# A minibinder against a Staphylococcaceae Panacea domain-containing protein

The target was a Panacea domain-containing protein from Staphylococcaceae.

Target sequence: MNEKLEKSYFFNEIDDLIKYLFAKYGKLSPLKLQKGLYFLFAYYGGTYGNSGKFEAEIDYKLPEFLFPAQFLAWDYGPVIEEVYYKNKNEDYDCHVNSPSTLSEINEAYFNENNTNHEVKLFIDELFDEVISTSDFSLVDRSHEDKAWKNAYGKGRNIEMPINEIVEEYLTNNVR

Starting binder sequence: MKKTRREKIAEFLGRNKDPRLDLEKAKKYYEEFKKKIEKGEPVSNPGALEDTEEKIKELEEEVEELEEEEEE

This is the structural model for those sequences.
Amino acid sequence: MNEKLEKSYFFNEIDDLIKYLFAKYGKLSPLKLQKGLYFLFAYYGGTYGNSGKFEAEIDYKLPEFLFPAQFLAWDYGPVIEEVYYKNKNEDYDCHVNSPSTLSEINEAYFNENNTNHEVKLFIDELFDEVISTSDFSLVDRSHEDKAWKNAYGKGRNIEMPINEIVEEYLTNNVR
Amino acid sequence: MKKTRREKIAEFLGRNKDPRLDLEKAKKYYEEFKKKIEKGEPVSNPGALEDTEEKIKELEEEVEELEEEEEE
């Protein structure tokens, strides 16, 4: 039985999204990257992920989740631990302002059809605002989410179930 | 009254473009985290203190540049 990334995720790997963000926005601080990834994941799941589950007639169905993720509840909000350490190790820095990285990601993900292009527009629009928001305002906002509160209340480094994350975002205002 | 998606996102995230207020908030988070560490309270990753120090330095530079522009 082969195990591979399935249609459940828009991005095959989270690093493809991160490369795109670094290429478009430059080097990101630990807080900016982690909160940006969290809000992209949550908003995508709440906006696009459930629409296909209840539709009987679909020309094209977007994946349920933006990327494969394991968010832990840290003191400063949701964190993907592997990404935290890779960013501290500057593993993504080679993609900063890279036109070839932008071209590669556009071709691999965004240029396939109009529906995938809509996901690019969503990512760009949300992340433009993430960039314009202070890191600790983003932390404050992430602390309001039940998925973070529940996991953080259980202890340190407790996983936030991804279905809890996106379910709360079915009612958020971005749609 | 009709808000754009960008406006809704900005309100949701709590965007504030005043780096002085951003710096004040960062310092409060720094001191709270530092106190937890000093008291021996469990934290998720003590490396976050260093991350906050770096952000404070960046914000201090932004405030300094803003104040220079206001003096001109």

All structures and outcomes here were predicted computationally, and none has been tested by experiment.

## The binder's loops and third helix

The first design put phenylalanine in place of Arg15, a binder loop residue that formed a salt bridge with target Glu129 and lay against Ser132. This was predicted to be deleterious, so the starting binder remained the current lead. The ring touched target Glu129 and Thr133 but could not pair with the carboxylate, and binder Leu13 lost some hydrophobic contacts. The site probably prefers a positive charge.

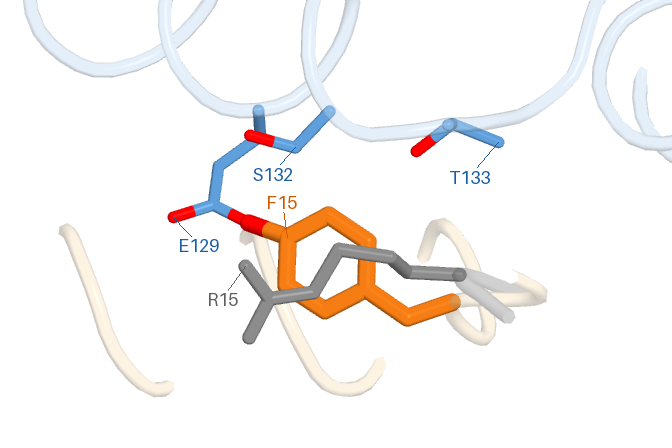
Phenylalanine in place of Arg15, with the old side chain gray, the new one orange, and target Glu129, Ser132 and Thr133 blue. Dashes in these pictures mark polar contacts in a single prediction; the description keeps to bonds found in a majority of the models.

Next came aspartate in place of Asn45, a loop residue that rested on target Trp74 and hydrogen-bonded to Tyr85. The substitution was predicted to be neutral and was not kept. Aspartate held the Trp74 contact without the hydrogen bond, suggesting that this bond contributed little.

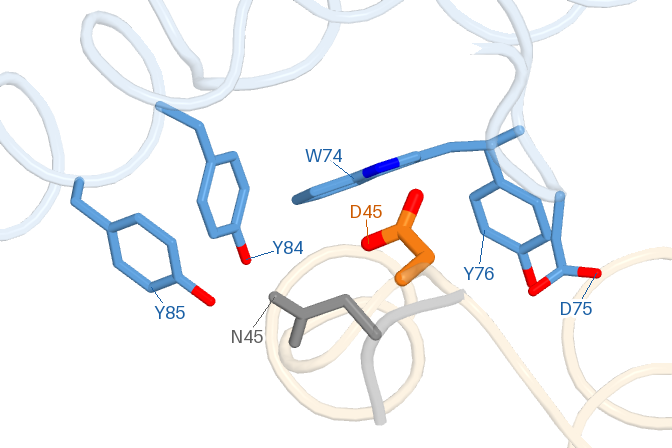
Aspartate in place of Asn45, near target Trp74 and Tyr85.

In the third helix, glutamate was tried in place of Ala48, which touched target Tyr76. A predicted gain made this design the current lead. The longer side chain lay against both Trp74 and Tyr76 of the target and hydrogen-bonded to the Tyr76 backbone. These additions apparently outweighed the like charge of target Asp75 nearby.

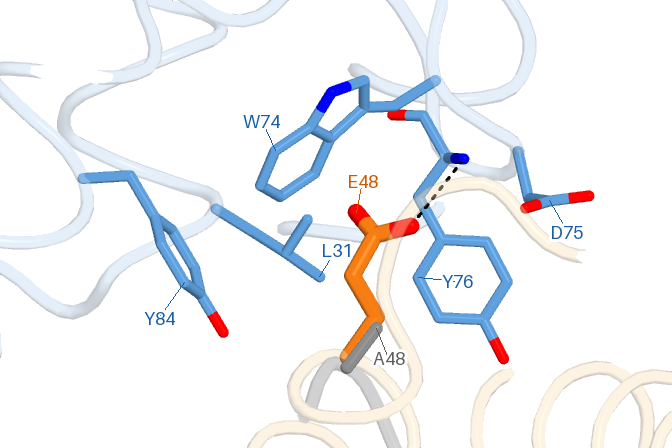
Glutamate in place of Ala48, beside target Trp74, Asp75 and Tyr76.

The following design had lysine in place of Arg15, the partner of target Glu129 and Ser132. It was predicted to be neutral, and arginine stayed. Lysine reproduced both the salt bridge and the serine contact, so charge seemed to matter more than the particular group carrying it.

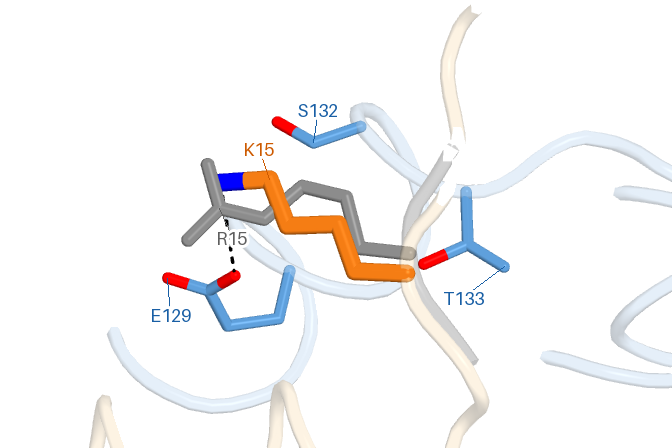
Lysine in place of Arg15, with target Glu129 and Ser132.

## The first helix and the patch around target Phe136

One design combined tyrosine in place of Lys8, leucine in place of Ala10 and tyrosine in place of Phe12. Lys8 had only grazed target Val174 and Arg175, and Ala10 had grazed Glu129, whereas Phe12 nestled among Phe39, Tyr43, Arg141 and Tyr169. The result was a predicted loss, and the design was dropped. Tyr8 hydrogen-bonded to the target's Arg175 backbone and Leu10 met Glu125 and Glu129, but Tyr12 had no lasting contact. A hydroxyl may fit poorly in that largely aromatic pocket, although the three effects could not be separated.

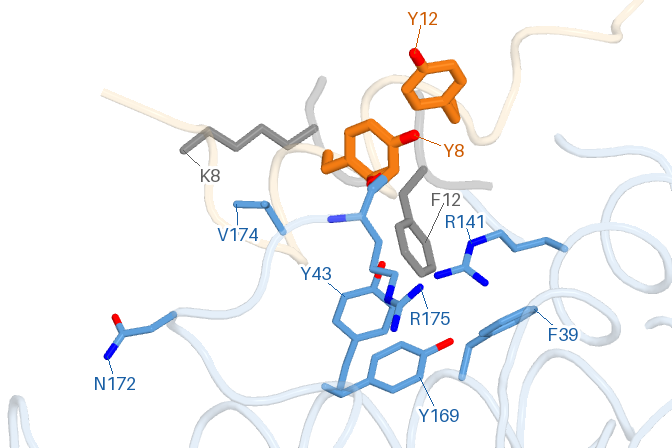
Tyrosines in place of Phe12 and Lys8, with target Phe39, Tyr43, Tyr169 and Arg175.

Tryptophan in place of Thr52, which lay against target Phe136 from the third helix, was predicted to be deleterious and was not adopted. The indole reached target Leu31 and Tyr76 as well as Phe136, yet binder Lys25 lost its hydrogen bond to target Ser137 and other contacts shifted. Perhaps the bulky ring disturbed the seating of the neighboring helix.

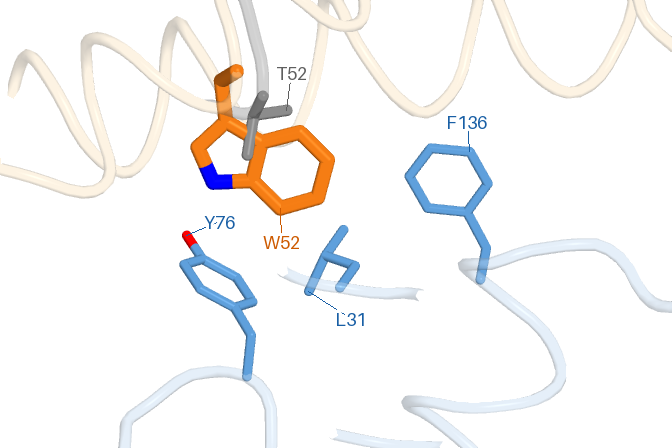
Tryptophan in place of Thr52, among target Leu31, Tyr76 and Phe136.

The next design carried leucine in place of Ile9, leucine in place of Lys25 and alanine in place of Thr52. Ile9 had touched target Leu126 and Glu129. Lys25, in the second helix, had a hydrogen bond to target Ser137 and a salt bridge to Asp140, and like Thr52 it contacted Phe136. Together the substitutions were predicted to be beneficial, and all three joined Glu48 in the current lead.

Leu9 now also reached target Tyr43 and Val174. Leu25 lay across target Phe136 and Asp140 without the polar bonds, and Ala52 touched both Tyr76 and Phe136. A better hydrophobic fit was the likely reason, but no single substitution could be credited.

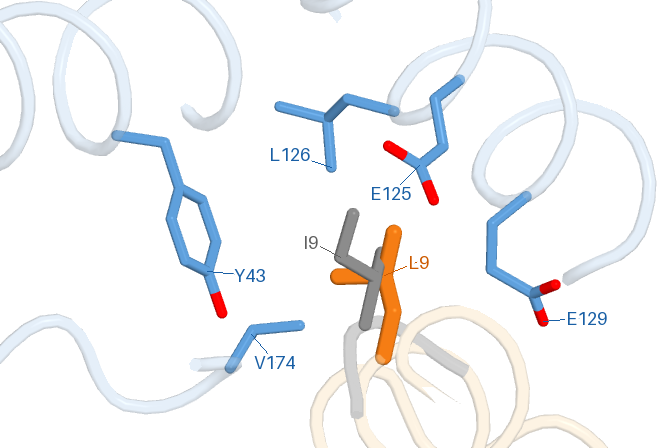
Leucine in place of Ile9, with target Tyr43, Leu126, Glu129 and Val174.

## Around target Glu129 and Tyr76

Glycine in place of Ala10, lysine in place of Arg15 and histidine in place of Phe33 were tested together. In the current lead, Ala10 touched target Glu129, Arg15 paired with Glu129 and touched Ser132 and Thr133, and Phe33 lay on Asp75 and Tyr76. The combination was predicted to be neutral and was set aside. Gly10 made little contact, but Lys15 kept the salt bridge and hydrogen-bonded to target Ser132, while His33 hydrogen-bonded to Tyr76. Small losses and gains may have canceled.

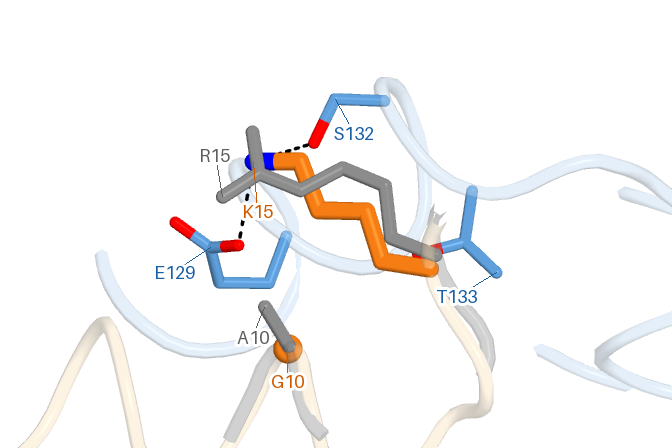
Lysine in place of Arg15 and glycine in place of Ala10, near target Glu129, Ser132 and Thr133.

Histidine in place of Phe33, the second-helix ring against target Asp75 and Tyr76, was then tried alone. There was no predicted gain or loss, and phenylalanine remained. Histidine still lay against Tyr76 and traded the Asp75 contact for a hydrogen bond to the tyrosine, apparently an even exchange.

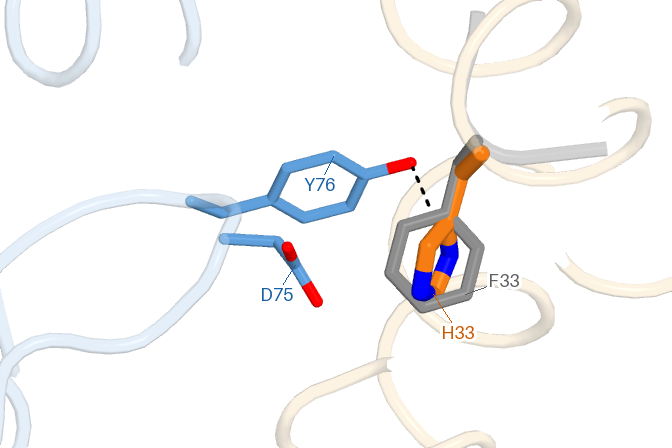
Histidine in place of Phe33, beside target Asp75 and Tyr76.

Another design had serine in place of Arg6, lysine in place of Arg15 and valine in place of Ile56. Both arginines formed salt bridges with target Glu129, Arg6 also hydrogen-bonded to Ser132 and the Asp128 backbone, and Ile56 had no persistent contact. The prediction was neutral, leaving the current lead unchanged. Ser6 made only a hydrogen bond to target Glu129, Lys15 maintained its salt bridge, and Val56 stayed off the interface. Arg6 seemed less important than its many contacts implied.

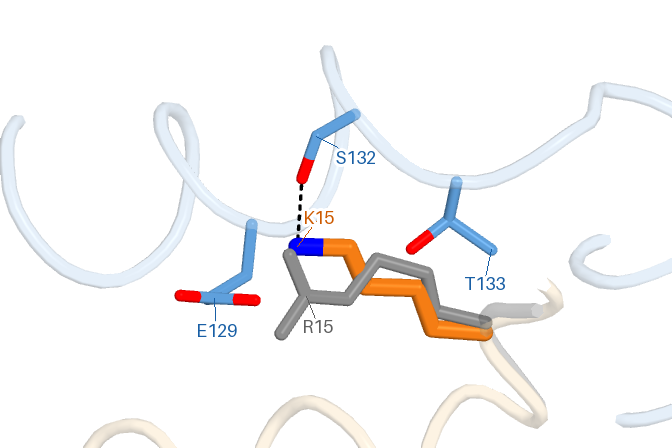
Lysine in place of Arg15, alongside target Glu129, Ser132 and Thr133.

## The first and second helices together

Glycine in place of Arg5 came with valine in place of Leu9 and aspartate in place of Leu25. Arg5 had paired with target Glu125, Leu9 had spanned Tyr43, Leu126, Glu129 and Val174, and Leu25 had covered Phe136 and Asp140. This design was predicted to be deleterious and was discarded. Glycine gave up the salt bridge, valine fell short of target Tyr43 and Val174, and Asp25 lost the Phe136 contact while bringing a negative charge close to target Asp140. Any of these could have contributed.

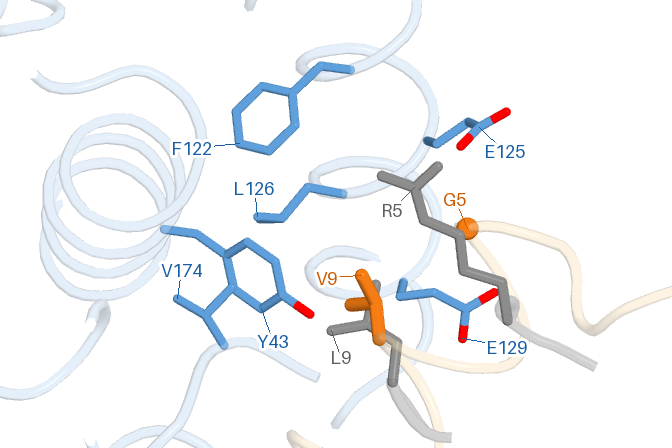
Valine in place of Leu9 and glycine in place of Arg5, with target Tyr43, Glu125, Leu126 and Val174.

The next substitutions were leucine in place of Phe12, glutamate in place of Ala26 and tyrosine in place of Lys36. Phe12 filled the target's aromatic pocket, Ala26 touched target Phe136, and Lys36 had a salt bridge to Asp75 and a hydrogen bond to Tyr152. A large predicted loss ruled this design out. Glu26 still touched Phe136, but Leu12 missed target Phe39 and Tyr169, and Tyr36 made neither of lysine's bonds. Weakening two separate anchors could explain the size of the loss.

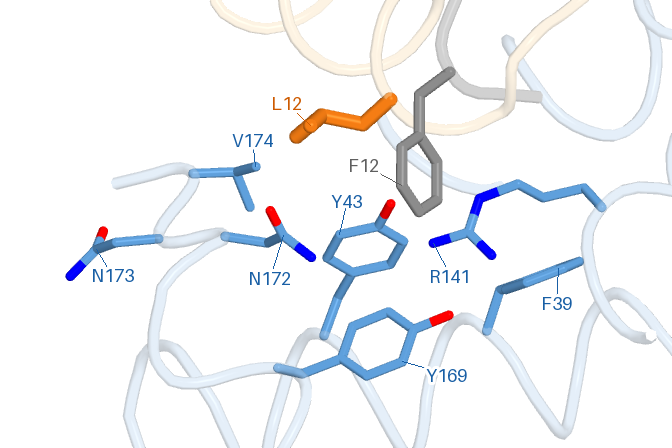
Leucine in place of Phe12, near target Phe39, Tyr43, Arg141 and Tyr169.

Tyrosine in place of Lys36 was also combined with tryptophan in place of Lys8 and asparagine in place of Phe33. Lys36 had bound target Asp75 and Tyr152, Lys8 had only brushed Val174 and Arg175, and Phe33 had rested on Asp75 and Tyr76. The set was predicted to be strongly deleterious and was not kept. Trp8 touched target Val174, Asn33 touched Asp75 and hydrogen-bonded to Tyr76, and Tyr36 lay against Arg156. The missing Asp75 salt bridge, shared with the previous design, was a plausible cause, though it was never tested alone.

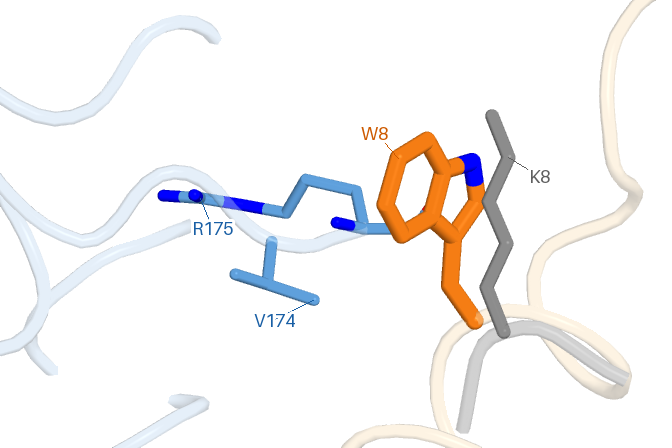
Tryptophan in place of Lys8, beside target Val174 and Arg175.

A further design used isoleucine in place of Phe12, tryptophan in place of Phe33 and alanine in place of Glu48. The old residues had contacted, respectively, the target's aromatic pocket, Asp75 and Tyr76, and Trp74 and Tyr76. The predicted loss was large, so the current lead stood. Trp33 preserved its contacts, but Ile12 reached only target Tyr43 and Arg141, and Ala48 scarcely touched Tyr76. Undoing the earlier gain at position 48 probably contributed, as may the underfilled pocket.

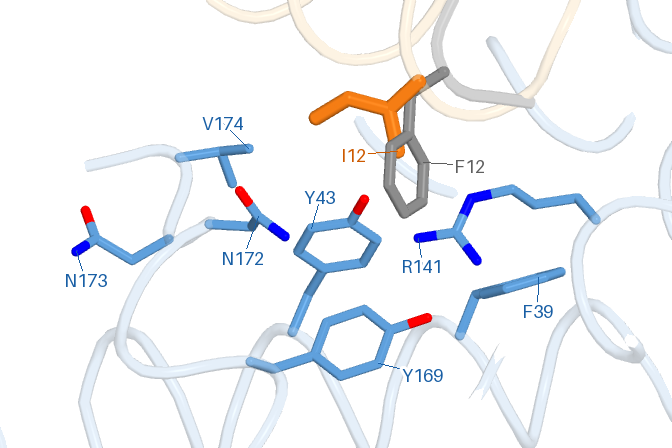
Isoleucine in place of Phe12, with target Phe39, Tyr43, Arg141 and Tyr169.

## The loop at target Glu129

Lysine in place of Arg15, which contacted target Glu129, Ser132 and Thr133, was tried alone in the current lead. It was predicted to be neutral, and arginine was retained. Lysine kept all three partners, including the salt bridge, again suggesting that either basic residue would serve.

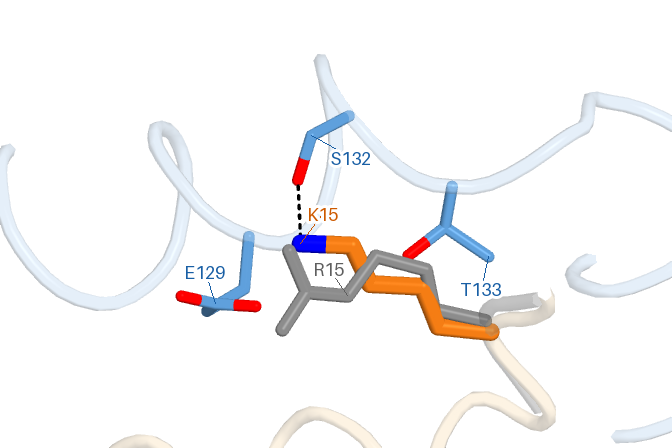
Lysine in place of Arg15, against target Glu129, Ser132 and Thr133.

## What this target wants from a binder

The best design carried glutamate in place of Ala48, leucines in place of Ile9 and Lys25, and alanine in place of Thr52. It was predicted to improve on the starting binder, with a confidently modelled interface.

Final binder sequence: MKKTRREKLAEFLGRNKDPRLDLELAKKYYEEFKKKIEKGEPVSNPGELEDAEEKIKELEEEVEELEEEEEE

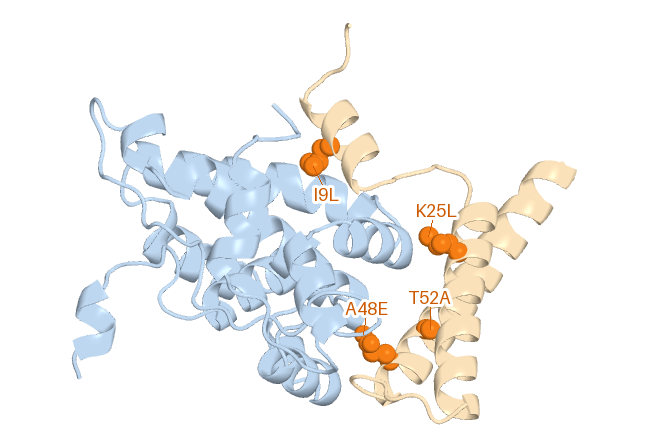
The whole final complex, with the target pale blue, the binder pale orange and the substituted side chains as orange spheres.

The predictions favored hydrophobic side chains of well-matched size. On the first helix, these were Leu9 reaching target Tyr43 and Val174, and Phe12 among target Phe39, Tyr43 and Tyr169. Around target Phe136, they were Leu25 and a small Ala52. This evidence came largely from combined substitutions. Binder Leu13 and Tyr29 also made extensive contacts but were never varied.

Among polar contacts, the predictions favored Glu48 at the target's Tyr76 backbone, arginine or lysine at binder position 15 facing Glu129, and probably Lys36 facing Asp75. Binder position 33 accepted phenylalanine or histidine, while positions 6, 10, 45 and 56 tolerated the changes in the neutral designs.

The predictions argued against phenylalanine at binder position 15 and tryptophan at 52. Less certainly, they disfavored replacing Phe12 or Lys36, shortening Leu9, removing Arg5's charge, or placing an acid at position 25 beside target Asp140.